# Designing an antibody against a recombinase domain from Phreatobacter

Target, a recombinase domain-containing protein from Phreatobacter: MTSGKARDDNEMARALFDGFVDAILPVIRDYLAHGTRDHAAIAEAFNARGIPCWGRERWIATDIRMVLSHGQTRQQASTR

Starting binder, an antibody Fv with heavy chain (HC) and light chain (LC): VH: EVKLQESGGGLVQPGGSLKLSCATSGFTFSSYDMYWVRQTPEKRLEWVAYISQSGSLKYYPDTVKGRFTISRDNAKNTLYLQMSRLKSEDTAMYYCARGGDGDGMDYWGQGTTVTVSS VL: DIVLTQSPSSLSASLGDTITITCHASQNVINVLSWYQQKPGNIPKLLIYKASNLHTGVPSRFSGSGSGTGFTLTISSLQPEDIATYYCQQSLSLPLTFGGGTKLEIK

A model of the two together, with the target as the first chain:
């Protein structure tokens, strides 16, 4: 039986990241819905507004795409 | 010294139009997102418009969408708000504001009053 | 839309007091929350950005804390010039939204 403490710490770290993605994903989707399709432009707007990026100090277009892709992966996982 | 100065407010009848200007100095205007925010007579603050650094991205709340147009002239360091089909609920002090490096609106103008009444 | 609920709506305190003002967000805003001070007859001024960072020139007796949905602004050693209305504002989600304000009076 694995240690409950070690297992809880790993699940907490994943939950924090998933929480960040869940908070940021609708913001990105709102930008897309309001006509901002350029991921680089969304990233630059986030940087100017000081929106925190996970694991990096600045947003780039790749980070926007990564958050969007993570949301799709979570949806696919939940249907399995 | 960062300065923002609004102008163009006034008294207008319902259904009328007005164009506000915000002259800026003391910073590289083209490097900053800009905002319009209004303060109602009840002292509530409401975001009105956003424009990206290049002017390519513009956003509005539903309350003004389709009636207000934000624009900028980076060569003249000036921000604009074209307001159309004005309603009594548009009566407010209108501020231009600069988007901060962190978040929030780090510098605000002195405001210009728009009064919509019959 | 993310609704910001400030508490209290008004507050009366003595010089030298420490006071706190709260702001509750209806949805997670991470730390993308700002505080503004508007003295009577004046324009709003940025105090705090990213929940806890002091804007340039803001006295250190101002501090902010919180993340997610719960945030506080703390003013220690209350001074006469702190008479103002304080607003929180979230910048994570469009439409950008402000709290209803907290009016601070010095008795």
């Amino acid at each position: 039986m694995t240690s409950g403490k070690a297992r809880d710490d790993n699940e907490m770290a994943r939950a924090l990241f998933d929480g960040f993605v869940d908070a940021i994903l609708p913001v990105i989707r709102d930008y897309l819905a309001h006509g901002t399709r350029d991921h680089a432009a969304i990233a630059e707007a986030f940087n100017a507004r000081g929106i925190p990026c996970w694991g990096r100090e600045r947003w780039i277009a790749t980070d926007i795409r990564m958050v969007l892709s993570h949301g799709q992966t979570r949806q696919q996982a939940s249907t399995r | 010294e960062v300065k923002l100065q609004e102008s163009g407010g006034g008294l207008v009848q319902p259904g009328g139009s007005l164009k506000l200007s915000c002259a800026t100095s003391g910073f590289t205007f083209s490097s900053y997102d800009m905002y319009w925010v209004r303060q109602t007579p009840e002292k509530r603050l409401e975001w009105v418009a956003y424009i990206s650094q290049s002017g390519s991205l513009k956003y509005y709340p539903d309350t003004v969408k389709g009636r207000f147009t934000i624009s900028r002239d980076n060569a003249k360091n000036t921000l604009y708000l074209q307001m159309s089909r004005l309603k009594s609920e548009d009566t407010a002090m209108y501020y231009c504001a600069r988007g901060g490096d962190g978040d929030g609106m780090d510098y605000w103008g002195q405001g210009t009053t728009v009064t919509v009444s019959s | 839309d993310i609704v910001l609920t400030q508490s209290p709506s008004s507050l009366s305190a003595s010089l030298g007091d420490t006071i706190t003002i709260t702001c509750h967000a209806s949805q997670n805003v991470i730390n993308v929350l700002s505080w503004y001070q508007q003295k009577p007859g004046n324009i709003p001024k940025l105090l705090i950005y990213k929940a806890s960072n002091l804007h340039t020139g803001v006295p250190s007796r101002f501090s902010g804390s919180g993340s997610g949905t719960g945030f506080t602004l703390t003013i220690s050693s209350l001074q006469p010039e702190d008479i103002a209305t304080y607003y929180c504002q979230q910048s994570l989600s469009l439409p950008l939204t402000f709290g209803g304000g907290t009016k601070l009076e010095i008795k």

## The site and the starting contacts

Residues are numbered sequentially along each chain shown. The site combines target helix residues, including Phe20, Ala23, Val27, Asp30, Tyr31, His34 and Arg49, with loop residues Thr36, Gly50, Ile51 and Pro52. It is partly greasy, with an acid at Asp30 and a positive charge at Arg49.

In the starting model, HC Tyr59 packs against target Tyr31, and the backbone of HC Gly102 hydrogen-bonds to the backbone of target Gly50. On the light chain, Asn28 and Ile30 pack against target Ala23, Ile30 also reaches Phe20, and Val32 rests on Pro52. The backbones of LC Ser91 and Leu92 each hydrogen-bond to target Arg49.

Everything here, structures and binding effects alike, is computed; plausible as it may look, none of it has been measured. Each round changes the running best, and a variant replaces it only by scoring above it in predicted binding.

## CDR-H3, CDR-L3 and the greasy patch under CDR-L1

Q: Round 1 pairs HC Gly102Asn with LC Leu92Met. What happens when both CDR3 loops change?

A: The pair scores below the running best, so the starting design stays. Gly102 and Leu92 both began with backbone hydrogen bonds, to target Gly50 and Arg49 respectively. The variant's model is too uncertain to show what replaces them. Asn adds a side chain where Gly has none, which may crowd the loop, but the pair cannot be separated.

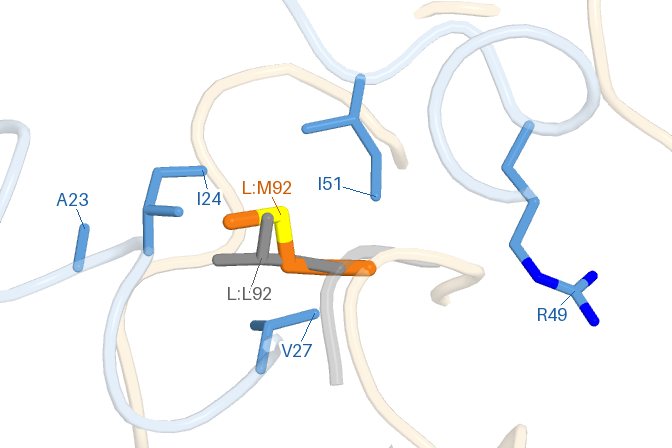
Close-up of LC Leu92Met near target Ala23, Val27, Arg49 and Ile51, with the old side chain gray, the new one orange and the target's residues blue. The close-ups each come from a single predicted structure, whose polar contacts are dashed; the text goes by what most predictions agree on, which may be fewer bonds.

Q: Round 2 joins HC Leu57Pro in CDR-H2 to LC Ile30Phe in CDR-L1. Does the running best change?

A: No, the pair scores below it. HC Leu57 had no steady target contact, while LC Ile30 packed on target Phe20 and Ala23. The new contacts cannot be read with confidence. Pro stiffens a backbone and Phe is bulkier than Ile; either could disturb the fit, and nothing here says which does.

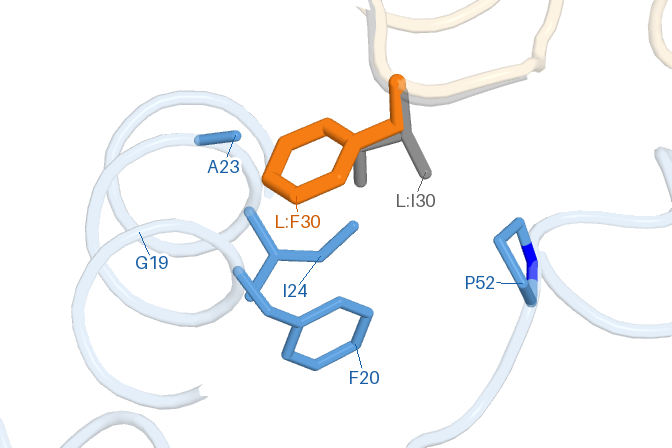
Close-up of LC Ile30Phe, laid onto the earlier design's pose, with target Phe20, Ala23, Ile24 and Pro52.

Q: Round 3 makes two substitutions in CDR-L3, LC Ser91Asp and LC Ser93Val. How does the loop take them?

A: Again the result scores below the running best, which is unchanged. Ser91 gave its backbone hydrogen bond to target Arg49, and Ser93 only grazed Val27 and Arg49. An acid near Arg49 sounds attractive on charge alone, yet no trustworthy pose shows such a pairing. The contacts leave the result unexplained.

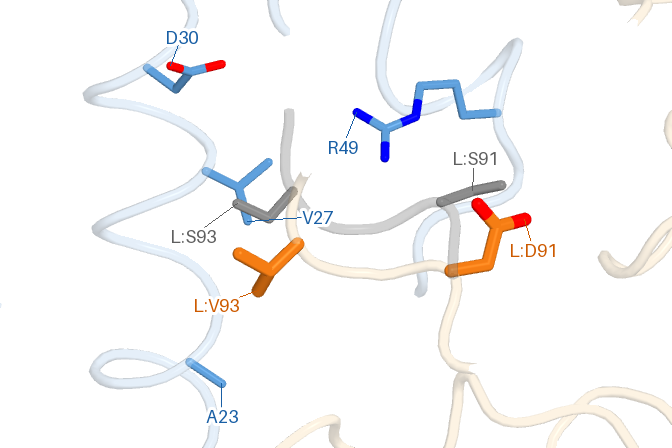
Close-up of LC Ser93Val and Ser91Asp near target Ala23, Val27, Asp30 and Arg49.

Q: Round 4 tests LC Ile30Met by itself. Can one greasy side chain stand in for another?

A: Not in this prediction: Met scores below the running best, and Ile30 stays. Ile30 packs on target Phe20 and Ala23, whereas the Met variant gives no dependable picture of its contacts. Since both residues are greasy, shape is the likelier issue; Met is longer and more flexible than compact, branched Ile.

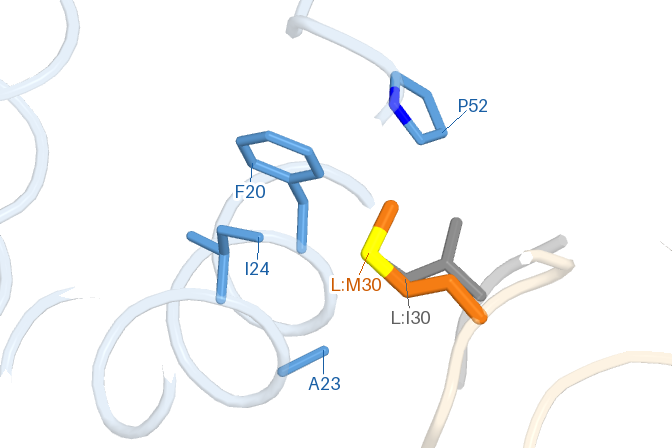
Close-up of LC Ile30Met beside target Phe20, Ala23, Ile24 and Pro52.

## CDR-H2 by Tyr31 and CDR-H3 by Gly50

Q: Round 5 changes two CDR-H2 tyrosines, as HC Tyr50Leu and HC Tyr59His. What becomes of this side of the interface?

A: The double variant scores below the running best and is dropped. Tyr59 had packed on target Tyr31, while Tyr50 had no steady contact. The new arrangement is not predicted clearly enough to describe. His is smaller and more polar than Tyr, so weaker packing on Tyr31 is plausible, though Tyr50Leu may share the blame.

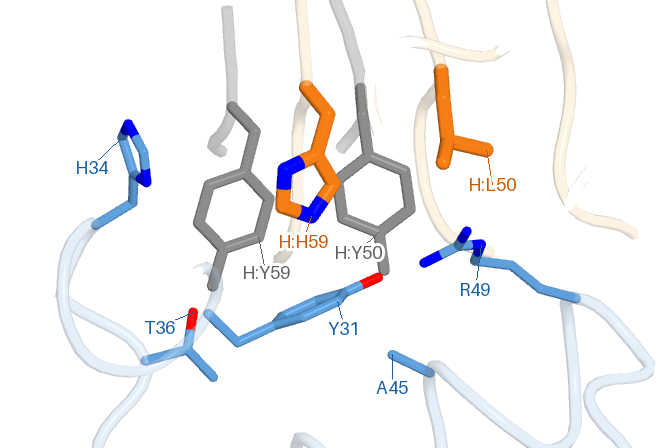
Close-up of HC Tyr59His and Tyr50Leu with target Tyr31, His34, Thr36, Ala45 and Arg49.

Q: Round 6 puts side chains on two CDR-H3 glycines, HC Gly100Glu and HC Gly102His. Is there room for them?

A: The pair scores below the running best, so both glycines remain. Gly100 touched nothing steadily; Gly102 made its backbone-to-backbone hydrogen bond with target Gly50. That bond cannot be confirmed in the variant. Added bulk may keep the loop from approaching as closely, an idea that also suits the Asn102 pair, but neither substitution is isolated.

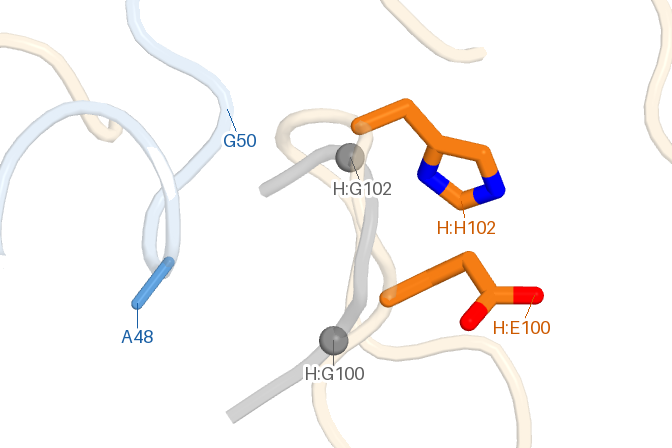
Close-up of HC Gly102His and Gly100Glu near target Ala48 and Gly50.

## The light-chain loops, from Arg49 to Ala23

Q: Round 7 is LC Leu92Lys alone. What does a positive charge do here?

A: It scores below the running best, and Leu92 is retained. Leu92's backbone hydrogen-bonds to target Arg49; whether Lys92 keeps that bond is unclear from its model. Placing a second positive charge close to Arg49 probably invites repulsion.

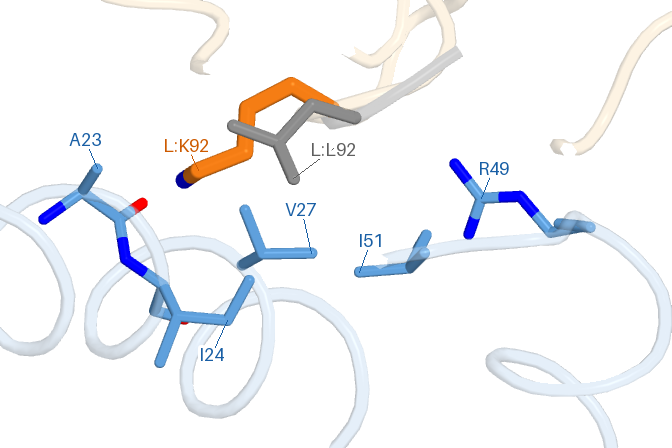
Close-up of LC Leu92Lys, laid onto the earlier design's pose, with target Ala23, Val27, Arg49 and Ile51.

Q: Round 8 is LC Asn31Asp, a near match in size that adds a negative charge. Does the charge matter?

A: The variant scores below the running best, so Asn31 stays. Asn31 made only glancing contact with target Pro52, and the Asp version settles into no reliable pose. Proline offers a negative charge no partner, which may be part of the cost.

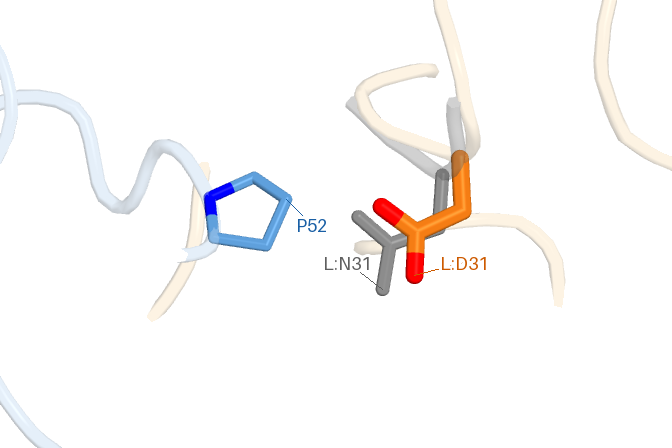
Close-up of LC Asn31Asp near target Pro52.

Q: Round 9 returns to LC Ile30Phe, this time with LC Val32Met. How does this greasy pair do?

A: It scores below the running best, and neither substitution is carried forward. Ile30 packed on target Phe20 and Ala23, and Val32 on Pro52; the replacement contacts are not resolved. Both new side chains are larger, so crowding is a fair guess, with the shares unknown.

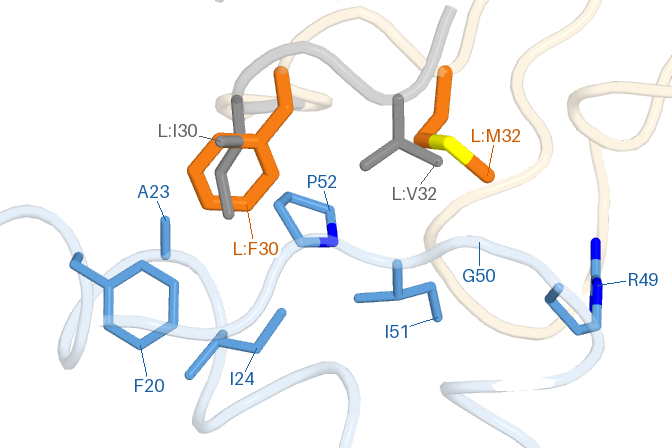
Close-up of LC Ile30Phe and Val32Met with target Phe20, Ala23, Ile24, Ile51 and Pro52.

Q: Round 10 swaps a small polar residue for a large aromatic one, LC Asn28Trp. Does the extra surface help?

A: No, it scores below the running best. Asn28 packed on target Ala23, and the model offers no firm view of how Trp28 sits. Trp is far larger, and may simply be too big for this spot.

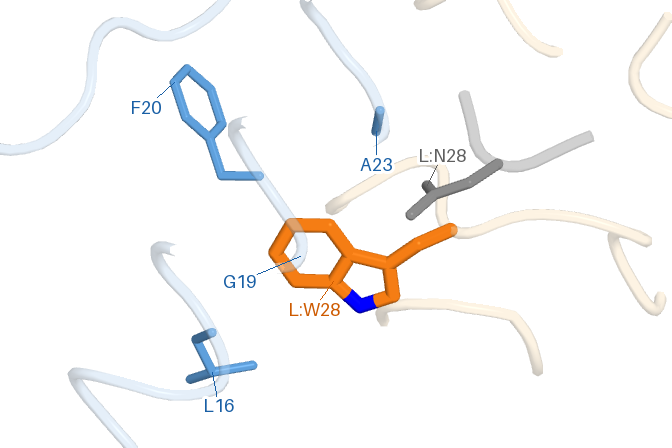
Close-up of LC Asn28Trp near target Leu16, Gly19, Phe20 and Ala23.

Q: Round 11 is LC Ser93Arg, which brings a positive charge towards target Asp30. Is that worth having?

A: It scores level with the running best, so Ser93 stays. Where Ser93 merely brushed target Val27 and Arg49, Arg93 packs on Pro26 and forms a salt bridge with Asp30. LC Ile30 also gains packing on Ile24. The new pairing may be offset by the cost of stripping water from the charges, or by having Arg49 nearby.

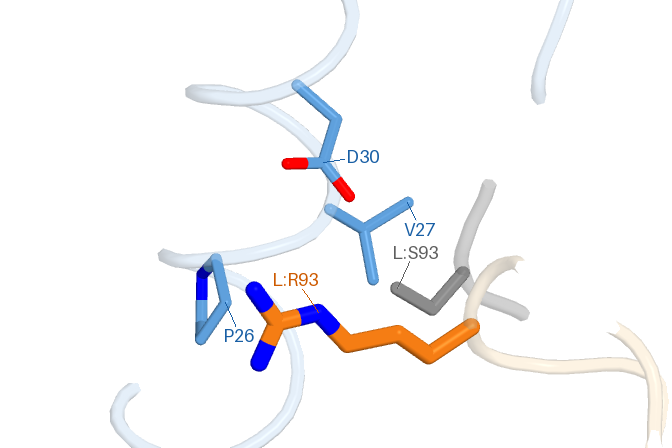
Close-up of LC Ser93Arg with target Pro26, Val27 and Asp30.

## The tip of CDR-H3 and the end of CDR-L3

Q: Round 12 removes a charge with HC Asp101Ser. Does the interface notice?

A: Hardly: the variant scores level with the running best, and Asp101 is kept. Neither residue has a steady target contact, which fits the flat result. LC Ile30 again picks up packing on target Ile24, without a rise in score.

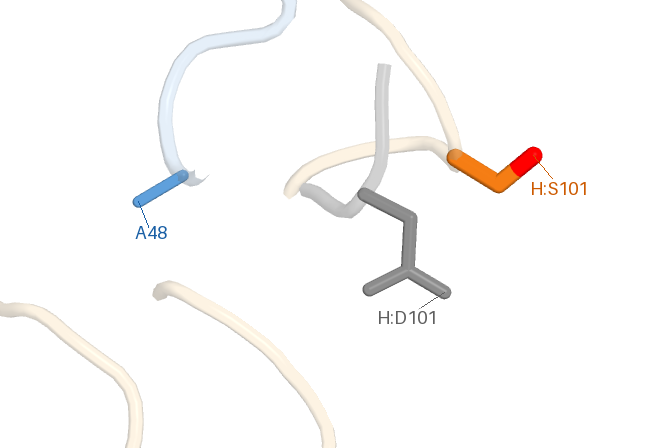
Close-up of HC Asp101Ser near target Ala48.

Q: Round 13 is LC Leu94Tyr, exchanging a greasy side chain for an aromatic one. What does the ring do?

A: This variant scores above the running best and takes its place. Leu94 had only skimmed target Asp30; Tyr94 packs on Arg49. Aromatic rings often sit well against arginine, a likely reason for the gain. LC Ile30 also packs on Ile24, but that contact came with level scores before, so it is a weak explanation.

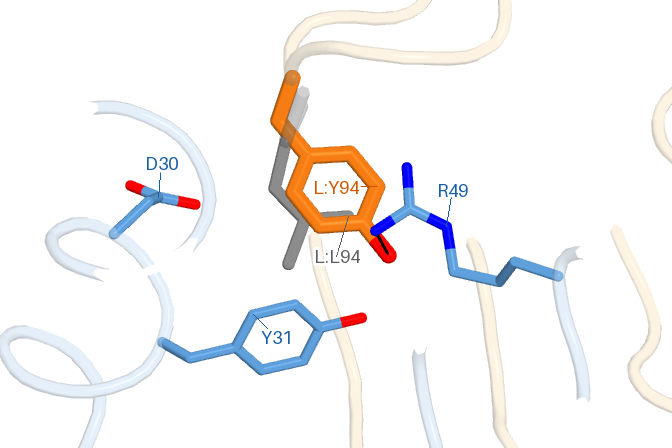
Close-up of LC Leu94Tyr with target Asp30, Tyr31 and Arg49.

## CDR-H2 against Tyr31, His34 and Thr36

Q: Round 14 builds on LC Tyr94 with HC Tyr59Phe, which removes just a hydroxyl. Can so small a change register?

A: Yes, it scores above the running best and is carried forward. Both Tyr59 and Phe59 pack on target Tyr31 and His34. Around them, HC Leu57 now packs on Tyr31, and LC Tyr94 both packs on and hydrogen-bonds to it. A greasier ring probably suits this packed spot better, as the hydroxyl had no recorded partner.

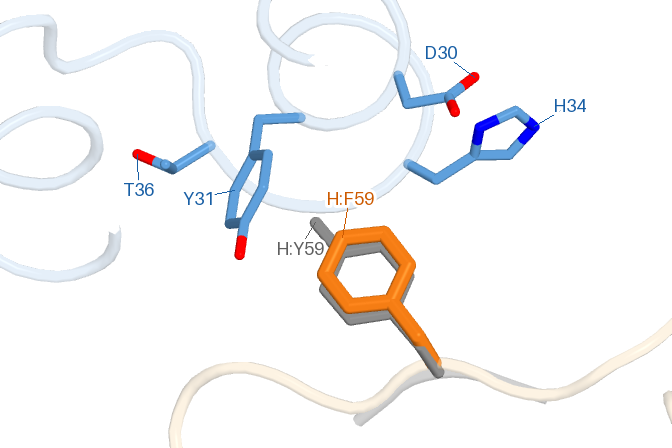
Close-up of HC Tyr59Phe with target Tyr31, His34 and Thr36.

Q: Round 15 is HC Leu57Glu, a greasy residue made acidic. How does it compare?

A: It scores far below the running best, so Leu57 stays. Leu57 packed on target Tyr31 and Thr36; Glu57 keeps Tyr31 and hydrogen-bonds to Thr36. HC Gly102 and Asp103 even gain contacts with Arg49, though LC Tyr94 loses its hydrogen bond to Tyr31. Burying a charge against a greasy surface may be costly, but the contacts do not account for so large a drop.

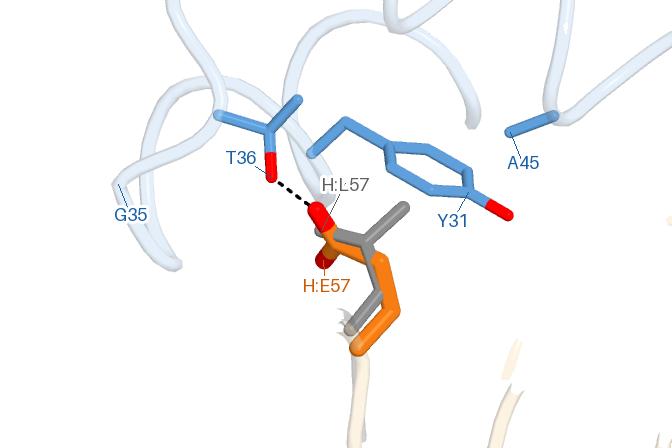
Close-up of HC Leu57Glu with target Tyr31, Thr36 and Ala45.

Q: Round 16 combines HC Phe59Leu with LC Asn31Phe. What if the aromatic moves off position 59?

A: The pair scores far below the running best, and Phe59 and Asn31 both remain. Phe59 packed on target Tyr31 and His34, and Asn31 lightly met Pro52. No dependable contacts emerge for the variant. Losing the ring beside Tyr31 is a plausible cost, but the bulkier LC Phe31 could be equally responsible.

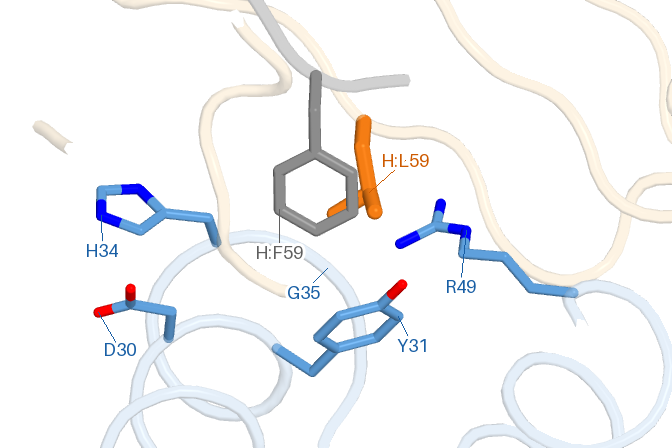
Close-up of HC Phe59Leu with target Tyr31, His34 and Arg49.

## Around Arg49

Q: Round 17 pairs LC Ser91Thr with LC Tyr94Trp. What does a larger ring bring, alongside a slightly larger neighbor?

A: Together they score above the running best, and both are kept. Thr91 preserves the backbone hydrogen bond to target Arg49. Trp94 still packs on Tyr31 and Arg49 but gives up Tyr94's hydrogen bonds to them, and LC Lys50 loses one to the backbone of Gly50. Trp's broader aromatic surface may outweigh those losses, though Thr91's share is unknown.

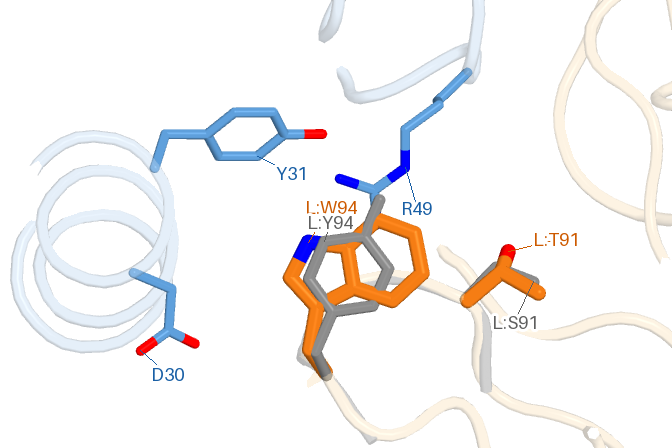
Close-up of LC Tyr94Trp and Ser91Thr with target Asp30, Tyr31 and Arg49.

Q: Round 18 is HC Tyr50Arg. How does a positive charge fare at this position?

A: It scores below the running best, so Tyr50 stays. Tyr50 barely met target Arg49; Arg50 packs on it, like charge against like. HC Asp103 gains a salt bridge with Arg49, but HC Leu57 loses its packing on Thr36 and HC Lys58 its backbone hydrogen bond to His34. Repulsion between the two arginines is the likely problem.

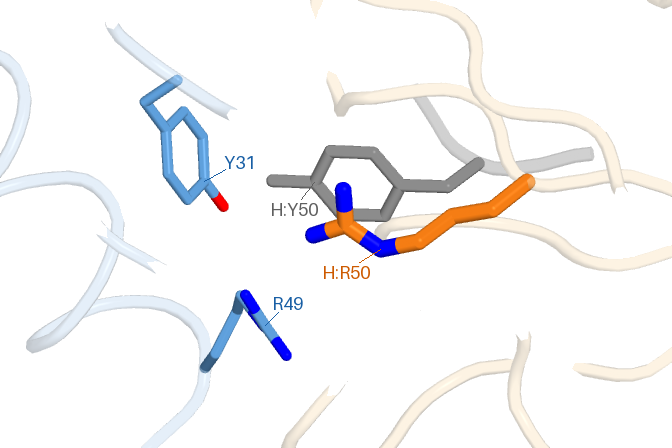
Close-up of HC Tyr50Arg with target Tyr31 and Arg49.

## The overall best

The best design is the one from round 17, carrying HC Tyr59Phe, LC Ser91Thr and LC Leu94Trp relative to the start. It scores far above the starting design, and its predicted interface is confident.

Best design: VH: EVKLQESGGGLVQPGGSLKLSCATSGFTFSSYDMYWVRQTPEKRLEWVAYISQSGSLKFYPDTVKGRFTISRDNAKNTLYLQMSRLKSEDTAMYYCARGGDGDGMDYWGQGTTVTVSS VL: DIVLTQSPSSLSASLGDTITITCHASQNVINVLSWYQQKPGNIPKLLIYKASNLHTGVPSRFSGSGSGTGFTLTISSLQPEDIATYYCQQTLSWPLTFGGGTKLEIK

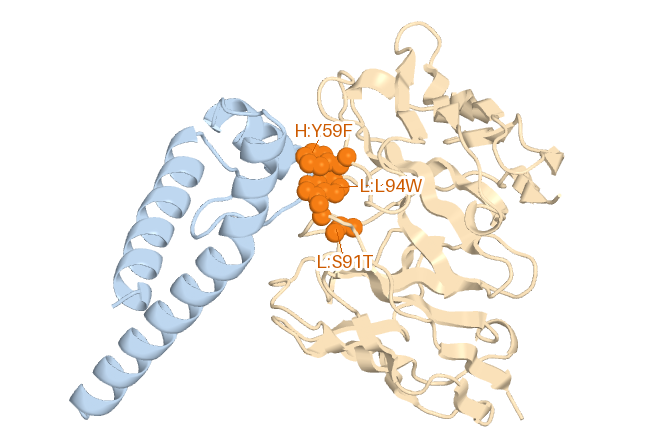
The whole final complex, with the target pale blue, the binder pale orange and the side chains that differ from the start shown as orange spheres.

## What this target wants from a binder

The predictions favor an aromatic clamp around target Tyr31. HC position 59 wants a greasy ring, with Phe above Tyr; His and Leu fall short there, though only in pairs. LC position 94 wants an aromatic that covers both Tyr31 and Arg49: Tyr improves on Leu, and Trp does better still in company with Thr91. HC Leu57 supports the clamp by packing on Tyr31 and Thr36, and an acid there is strongly disfavored.

Under CDR-L1, the favored side chains are compact. LC Ile30 packs on Phe20, Ala23, Ile24 and Pro52, and even Met is a poor substitute. Val32 covers Pro52, and Asn28 both packs on Ala23 and hydrogen-bonds through its side chain to the backbone of Gly19, where Trp does worse.

In CDR-L3, the backbones of residues 91 and 92 hold Arg49, while the Leu92 side chain packs on Val27 and Ile51. Small polar Ser or Thr serves at 91, and Leu at 92.

Avoid adding positive charge near Arg49, as at LC 92 or HC 50. Be wary of side chains at HC Gly100 and Gly102, though those trials were all paired. Finally, do not judge a design by its new contacts alone: a salt bridge to Asp30 brings no predicted gain, and extra contacts to Arg49 accompany two of the losing substitutions.